# Side-chain substitutions in a minibinder against L-threonylcarbamoyladenylate synthase

A lone tyrosine was the only aromatic residue in the site examined on L-threonylcarbamoyladenylate synthase from Bacteroidota, a surface formed mostly of strands and loops.

Target sequence: MDEEIENEIQKALKILKSGGVILYPTDTVWGLGCDALNVRAINKVYRIKQRPVSKSLIVLLDSFENLEKYVAQVPDIVEDLIGNIEKPVTIIYDHARNLPKNLISSTGTVAIRVVKNEFCRQLIKELGRPLISSSANISGETTPLVFSQISKRIIDQVDYVVELSHDQFNQAKASTIIRIYASGAYEIIRD

Starting sequence of the 64-residue minibinder: METIEERRKKVKEFMKRFEKFIEEHGPKEDEKLKKKKRKLIKELGLEPLIDVADEIVDLILDGN

Folding the sequences together gives this model.
């Protein structure tokens, strides 16, 4: 493993385990996030973003195998959907469980992305808990597509800014969005 | 009865028109945005997907 990447993972882990908020690169846009099971940290993310608490956040996982911890019935086709789509894949699932209520919609759904980029995958694996991700902007403002577009207002409020990919130009591939039902029926919302 | 292909076409049209509205209006969650979302759902016959319409819009607005 690249020593620079490992060092940044260890720094981010320390912050996440302390209930802090990090700004980090993902397989889509830069994410503002925290330990998804830490309610106080989640509330800090909402405060930083000035986001209505009624709006959910996306949950990131390191592997398909960990979905069953947070989705009561993971349809058999999901592994193939994630594995056969090269782009980042965000799936909206029924019957969310074992997550704080503010991550679950009023009908029990949750949006989860099993990440494909190595930094997030390894970070989540070592944390042993899901990550929260939200775009790195004040709610109602334009989403930053690259690090340089992230406002100092966001940067100054997070507990740690991951020191990787700050000059990355091939960022911001939007995820494929899929709605999947507990029955296994699914709809491709966005390619 | 609506086919899967017909529904996919409607969803693609919703996303196209809503993204264009966001480009023109901005992503601010005000009454105009809420009204536009409801109007498009009704115009395109997407009431059967209403349970996730907010999540879809949130994903688009957040750049995910």
């Amino acid at each position: 493993m690249d020593e620079e990447i490992e060092n940044e993972i260890q720094k981010a882990l320390k912050i996440l385990k302390s209930g802090g908020v990090i700004l980090y690169p993902t397989d889509t846009v830069w994410g503002l996030g925290c330990d998804a099971l830490n309610v106080r940290a989640i509330n800090k993310v909402y405060r930083i973003k000035q986001r209505p608490v009624s709006k959910s956040l996306i949950v990131l996982l390191d592997s398909f195998e960990n979905l069953e911890k947070y989705v009561a019935q993971v349809p058999d086709i999901v592994e193939d959907l994630i594995g056969n789509i090269e782009k980042p894949v965000t799936i909206i699932y029924d019957h969310a469980r074992n997550l704080p209520k503010n991550l679950i919609s009023s009908t029990g759904t949750v949006a989860i992305r099993v990440v494909k980029n190595e930094f997030c995958r390894q970070l989540i694996k070592e944390l042993g808990r899901p990550l929260i991700s939200s775009s790195a902007n004040i709610s109602g403002e334009t989403t930053p597509l690259v690090f340089s577009q992230i406002s100092k207002r966001i940067i100054d409020q997070v507990d740690y800014v991951v020191e990787l990919s700050h000059d990355q130009f091939n960022q911001a591939k939007a995820s494929t969005i899929i709605r999947i039902y507990a029955s296994g029926a699914y709809e491709i919302i966005r390619d | 009865m609506e086919t899967i292909e017909e529904r996919r076409k409607k969803v693609k049209e919703f996303m196209k028109r809503f993204e264009k509205f966001i480009e023109e209006h901005g992503p601010k969650e005000d009454e105009k945005l809420k009204k536009k979302k409801r109007k498009l759902i009704k115009e395109l016959g997407l009431e059967p997907l209403i349970d996730v319409a907010d999540e879809i819009v949130d994903l688009i607005l957040d750049g995910n």

All structures and binding outcomes were computational estimates, and none was measured. Each mutant was compared with the parent sequence, meaning the best design at that point. Substitutions always refer to the binder.

## Helix 1 and the C-terminal end

For the Lys12→Arg mutant, predicted binding was essentially unchanged, and the parent was kept. The starting design could not be placed reliably on the target, and the new arginine in helix 1 found no lasting partner.

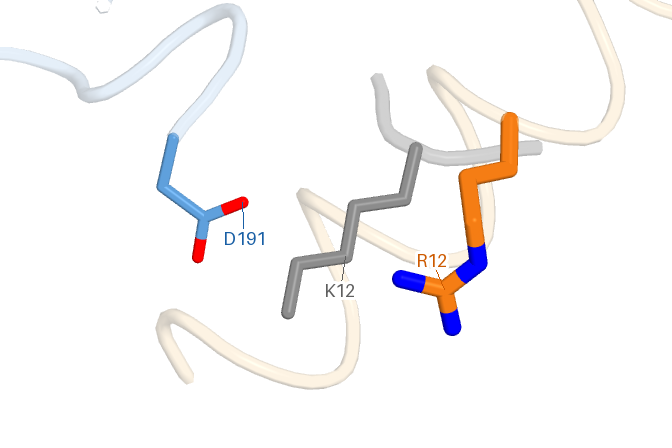
Lys12→Arg near target Asp191, with the old side chain in gray, the new one in orange and target residues in blue. The close-ups each come from a single predicted structure, whose polar contacts are dashed; the description keeps to bonds found in a majority of the models.

For Asp62→Glu, the computed verdict was neutral, and the parent remained. Lengthening this acidic side chain in helix 4 left the binding mode unresolved.

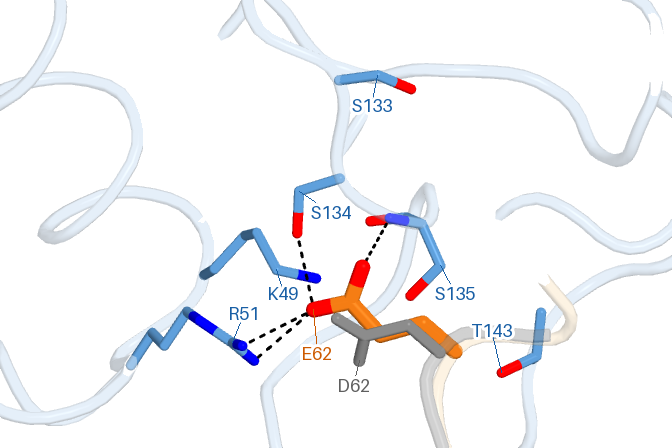
Asp62→Glu with target Lys49, Arg51, Ser134 and Ser135.

Predicted binding after Asn64→Val was on par with that of the parent sequence, which was retained. Neither a polar nor a hydrophobic terminal residue yielded a dependable pose.

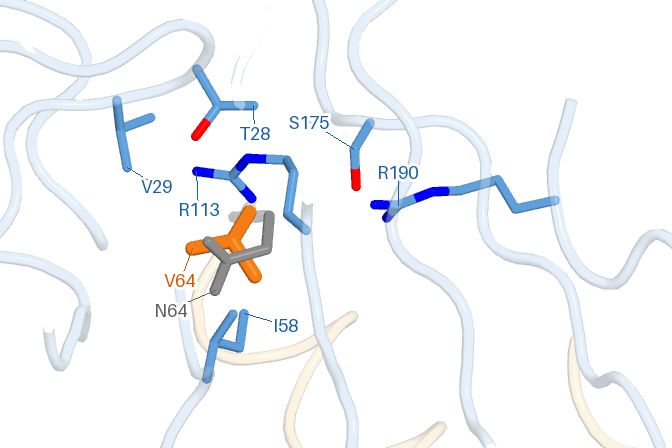
Asn64→Val with target Thr28, Ile58, Arg113 and Arg190.

## Helices 2 and 4

The Lys36→Glu/Glu55→Leu mutant was predicted to bind better and became the parent sequence. A defined pose emerged, in which Leu55 of helix 4 rested against target Ile92 and Ala111, a nonpolar patch suited to leucine. Glu36 in helix 2 made no persistent contact. Either substitution could have been responsible.

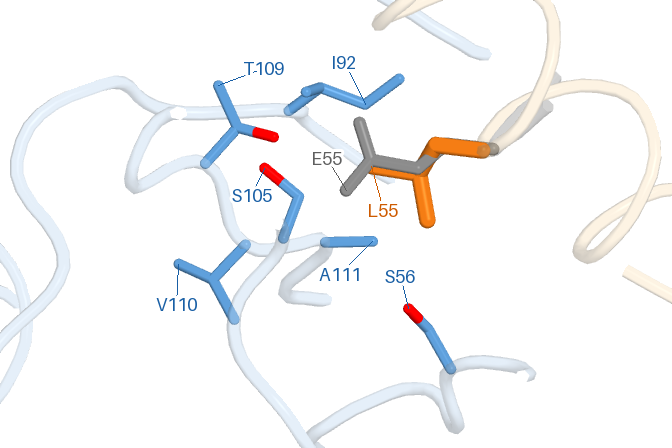
Glu55→Leu with target Ser56, Ile92, Thr109 and Ala111.

For Lys37→Met, the computed verdict was strongly favorable, and the substitution was carried forward. Neither side chain at this helix 2 position engaged the target steadily, so direct contacts did not explain the gain. Elsewhere, binder Val11 and Leu49 settled against target Glu187 and Arg179, respectively, and the Pro48 backbone hydrogen-bonded to target Tyr181. Links from binder Glu19 to target Arg190 and from binder Asp51 to target Thr107 disappeared. Methionine may have altered how the binder's helices sat together.

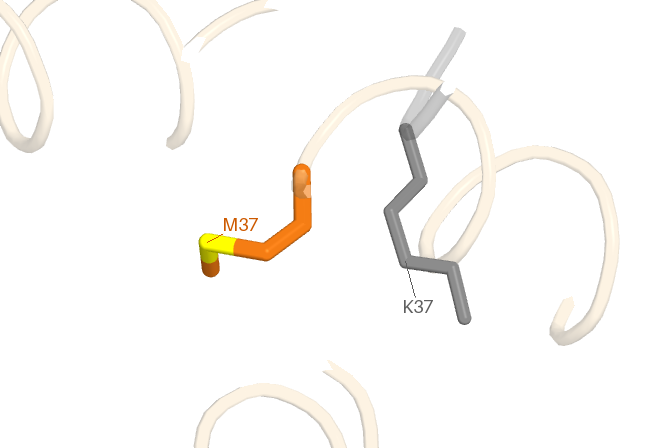
Lys37→Met, with no target residue near enough to be drawn.

Predicted binding after Lys34→Tyr/Asp62→Gly was worse than that of the parent sequence, and the pair was dropped. Tyr34 hydrogen-bonded to target Lys55, which Lys34 had only grazed. Gly62, however, gave up the aspartate's salt bridge to target Arg51 and its hydrogen bonds to Ser134 and Ser135. Losing a carboxylate from this basic, hydroxyl-rich pocket was the likelier cause, even though binder Asp58 took over the pairing with Arg51.

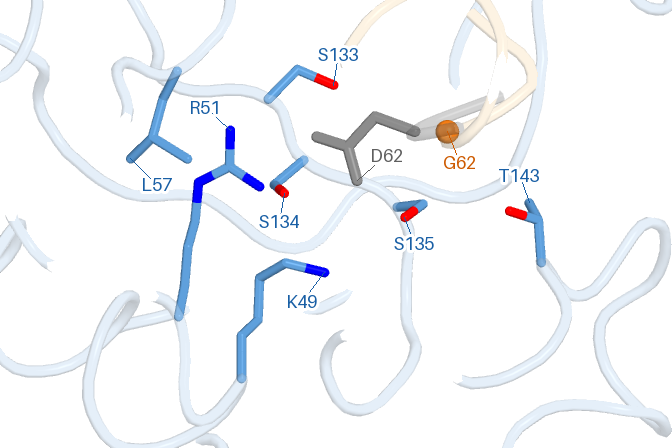
Asp62→Gly with target Lys49, Arg51, Ser134 and Ser135.

The Asp30→Gln/Ile60→Arg mutant was predicted to bind worse and was set aside. Gln30 in helix 2 replaced a salt bridge to target Lys55 with a hydrogen bond. In helix 4, where Ile60 had brushed target Ile177 and Arg190, arginine brought a positive charge close to Arg190. Both changes plausibly weakened charge complementarity.

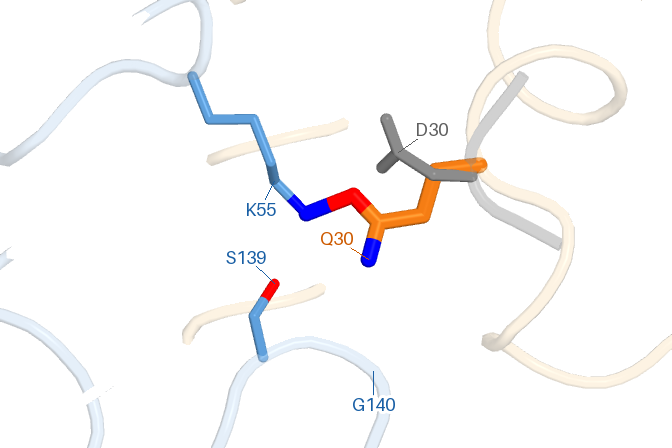
Asp30→Gln with target Lys55, Ser139 and Gly140.

## The target's C-terminal strand

For Arg7→Tyr/Ile60→Asn, the computed verdict was strongly unfavorable, and the parent was kept. Tyr7 in helix 1 still lay against target Glu187, but offered a hydrogen bond in place of arginine's salt bridge. Binder Val11 and Leu49 also lost their packing with that glutamate, while Asn60 gained a hydrogen bond to target Arg190. The missing ion pair was a plausible cause, although it was not tested separately.

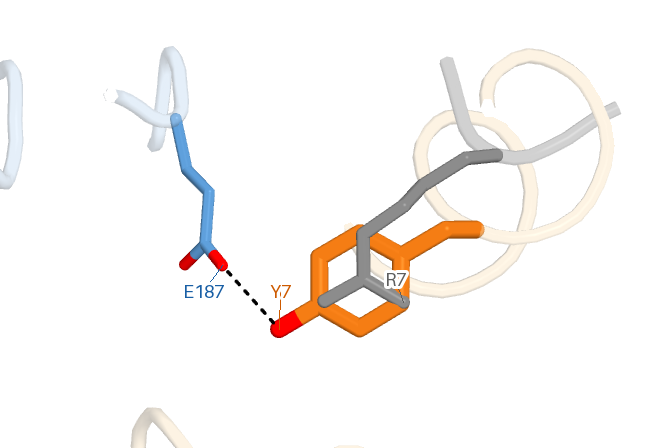
Arg7→Tyr with target Glu187.

Predicted binding after Met15→Ala was worse than that of the parent sequence, so methionine stayed. It had reached from helix 1 to target Ile189 and Arg190, whereas alanine scarcely met Ile189. This single substitution suggested that nonpolar reach mattered here.

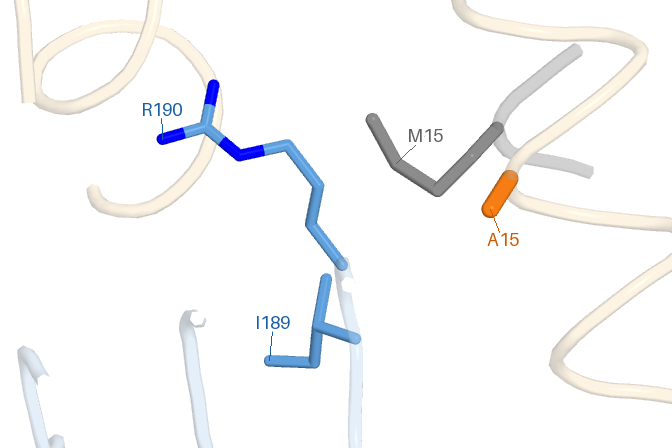
Met15→Ala with target Ile189 and Arg190.

## The target's strand face and neighboring loops

For the Asp30→Tyr/Val52→Thr mutant, modelled binding was about the same, and neither substitution was adopted. Tyr30 lost the salt bridge to target Lys55 but still leaned on that residue, suggesting that the ion pair was dispensable. In a binder loop, Thr52 retained the contacts of the similarly shaped valine with target Ile92, Thr109 and Arg179.

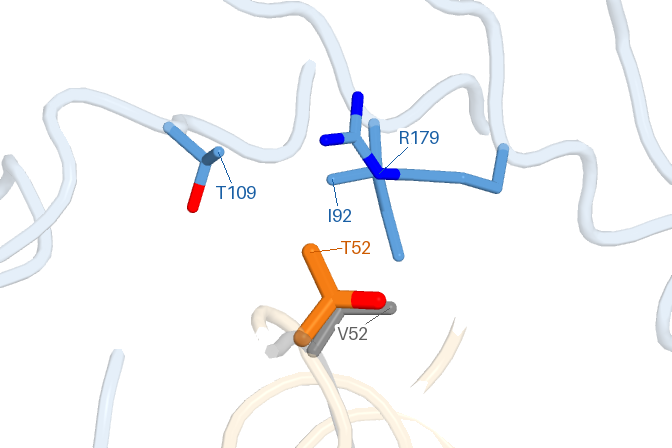
Val52→Thr with target Ile92, Thr109 and Arg179.

For Leu49→His/Asp58→Tyr, the computed verdict was strongly unfavorable, and the pair was discarded. Leu49 in helix 3 had nestled against target Arg179, Glu187 and Ile189, while Asp58 in helix 4 had contacted target Lys55 and hydrogen-bonded to the Ser56 backbone. The mutant could no longer be placed with confidence. Histidine's polarity, tyrosine's bulk or both may have disrupted the fit.

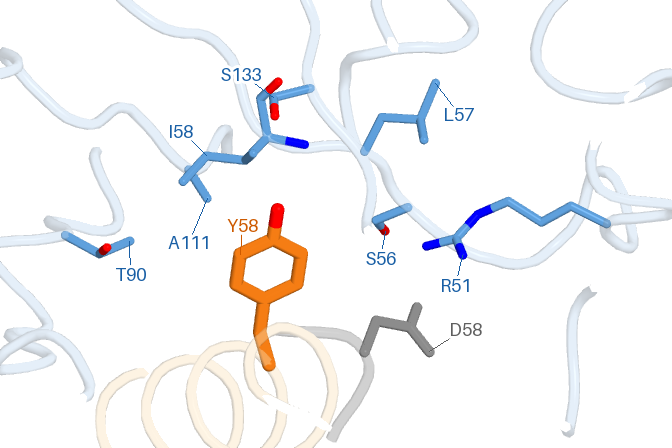
Asp58→Tyr laid onto the parent's pose, with target Arg51, Ser56, Leu57 and Ile58.

Predicted binding after Leu44→Phe/Leu55→Glu was better than that of the parent sequence, and both substitutions were carried forward. Position 44 in helix 2 had no stable target contact before or after. The restored Glu55 gave up leucine's packing and only skirted target Ser56, Ile92, Ser105 and Thr109, while binder Asp58 gained a hydrogen bond to Ser56. These contacts did not readily explain the gain. Phenylalanine may have improved packing within the binder, but its effect was not isolated.

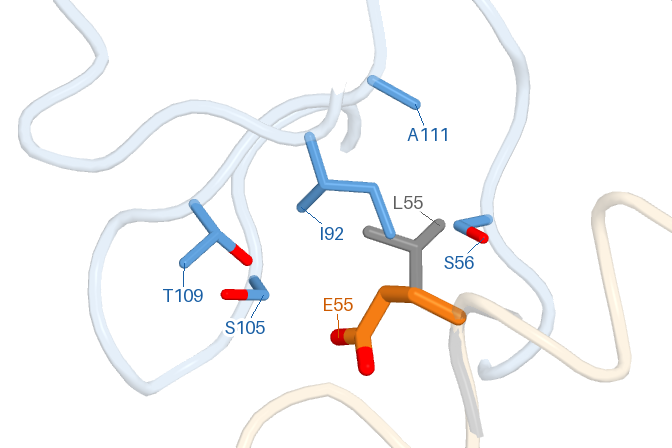
Leu55→Glu with target Ser56, Ile92, Ser105 and Thr109.

The Pro27→Glu/Val52→Thr mutant was predicted to bind about as well as the parent and was not adopted. Both residues at loop position 27 merely skimmed the target around Glu141, and Thr52 again preserved valine's contacts. New hydrogen bonds from binder Glu55 to target Ser105 and Thr109 brought no evident net benefit.

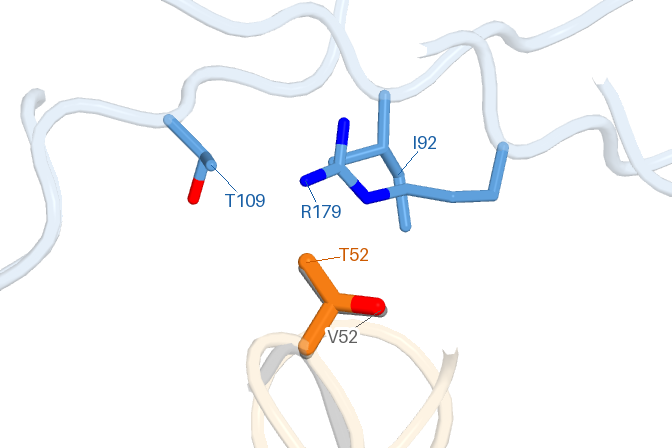
Val52→Thr beside target Ile92, Thr109 and Arg179.

## Helix 1, helix 4 and the binder's tail

For Arg8→Asn/Asn64→Trp, the computed verdict was unfavorable, and the parent stood. Arg8 had formed a salt bridge with target Asp191 and a hydrogen bond to the Ile188 backbone, and asparagine kept neither. Trp64 exchanged a hydrogen bond to target Arg113 for broad packing that included Val29, Ile58 and Arg113. The added surface may have failed to offset the loss of Arg8, or may itself have disturbed the fit, since binder Leu59 lost its packing with target Ile58.

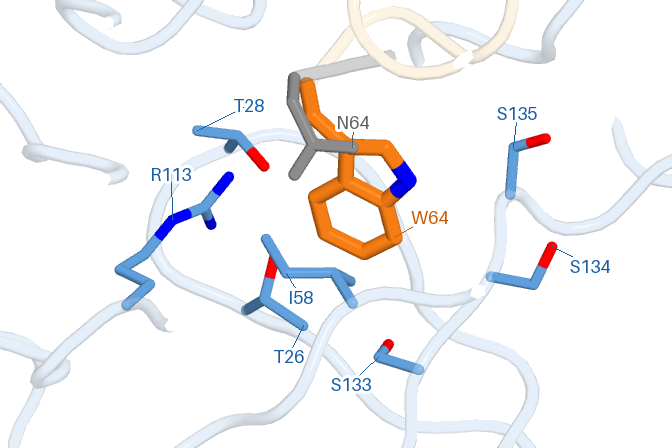
Asn64→Trp with target Thr26, Ile58, Arg113 and Ser134.

Predicted binding after Glu55→Asn/Asp62→Glu was worse than that of the parent sequence, and neither substitution was kept. Asn55 sat more closely than glutamate, meeting target Ile92 and hydrogen-bonding to Thr109. Glu62 retained the bonds to target Arg51, Ser134 and Ser135 but lost the salt bridge that aspartate made with Lys49 in this parent. The longer acid may have fitted less well, a difference that could have been hidden when it was tried alone without a defined pose.

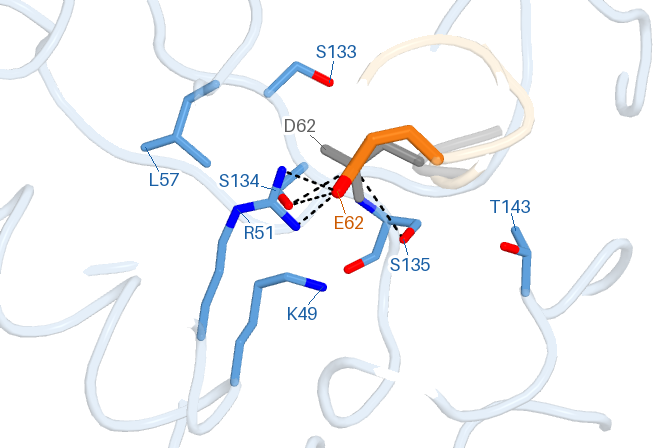
Asp62→Glu beside target Lys49, Arg51, Ser134 and Ser135.

The Arg8→Trp/Glu55→Tyr mutant was predicted to bind worse and was dropped. Trp8 still lay against target Ile188 but lacked arginine's salt bridge and hydrogen bond. Tyr55 made fuller contact than glutamate, reaching target Ser56, Ile92, Val110 and Ala111 and hydrogen-bonding to the Ala111 backbone, while binder Asp58 lost a hydrogen bond to Ser56. The lost polar interactions may have outweighed the added packing.

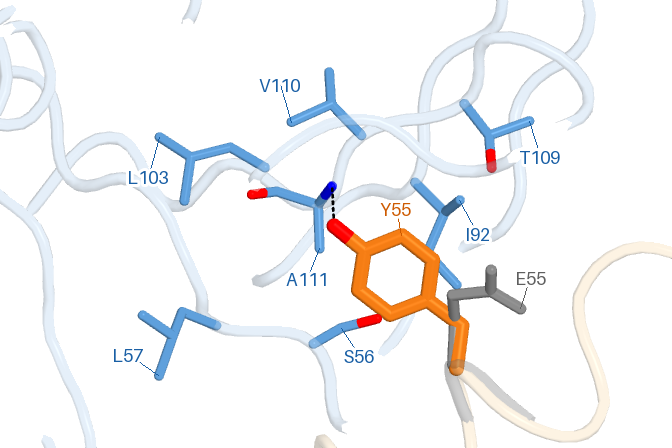
Glu55→Tyr with target Ser56, Ile92, Val110 and Ala111.

## The whole interface

The best design was Lys36→Glu/Lys37→Met/Leu44→Phe, with position 55 back at its original glutamate. It had a confidently modelled interface and was predicted to bind far better than the starting design.

Final sequence: METIEERRKKVKEFMKRFEKFIEEHGPKEDEKLKKEMRKLIKEFGLEPLIDVADEIVDLILDGN

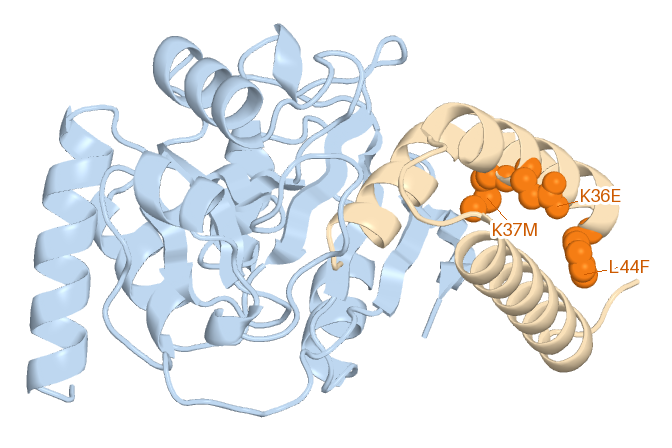
The final complex, with the target in pale blue, the binder in pale orange and side chains that differ from the start as orange spheres.

All three retained substitutions lay in helix 2 and lacked steady target contacts, so any contribution was presumably indirect. Only Met37 was tested alone.

At the interface, the predictions favored charged side chains flanking a nonpolar center. Binder Arg7 and Arg8 paired with target Glu187 and Asp191, and the short acid Asp62 fitted among target Lys49, Arg51, Ser134 and Ser135. Binder Asp58 hydrogen-bonded to target Ser56. Binder Met15, Leu49 and the unvaried Leu59 supplied hydrophobic packing on the target's strands, and position 52 accepted either valine or threonine.

The predictions disfavored shortening Met15 to alanine. Less certainly, because the substitutions came in pairs, they disfavored replacing Arg7, Arg8 or Asp62, or introducing histidine at 49, tyrosine at 58, or arginine or asparagine at 60. Extra aromatic contact at 55 or 64 did not rescue mutants lacking Arg8.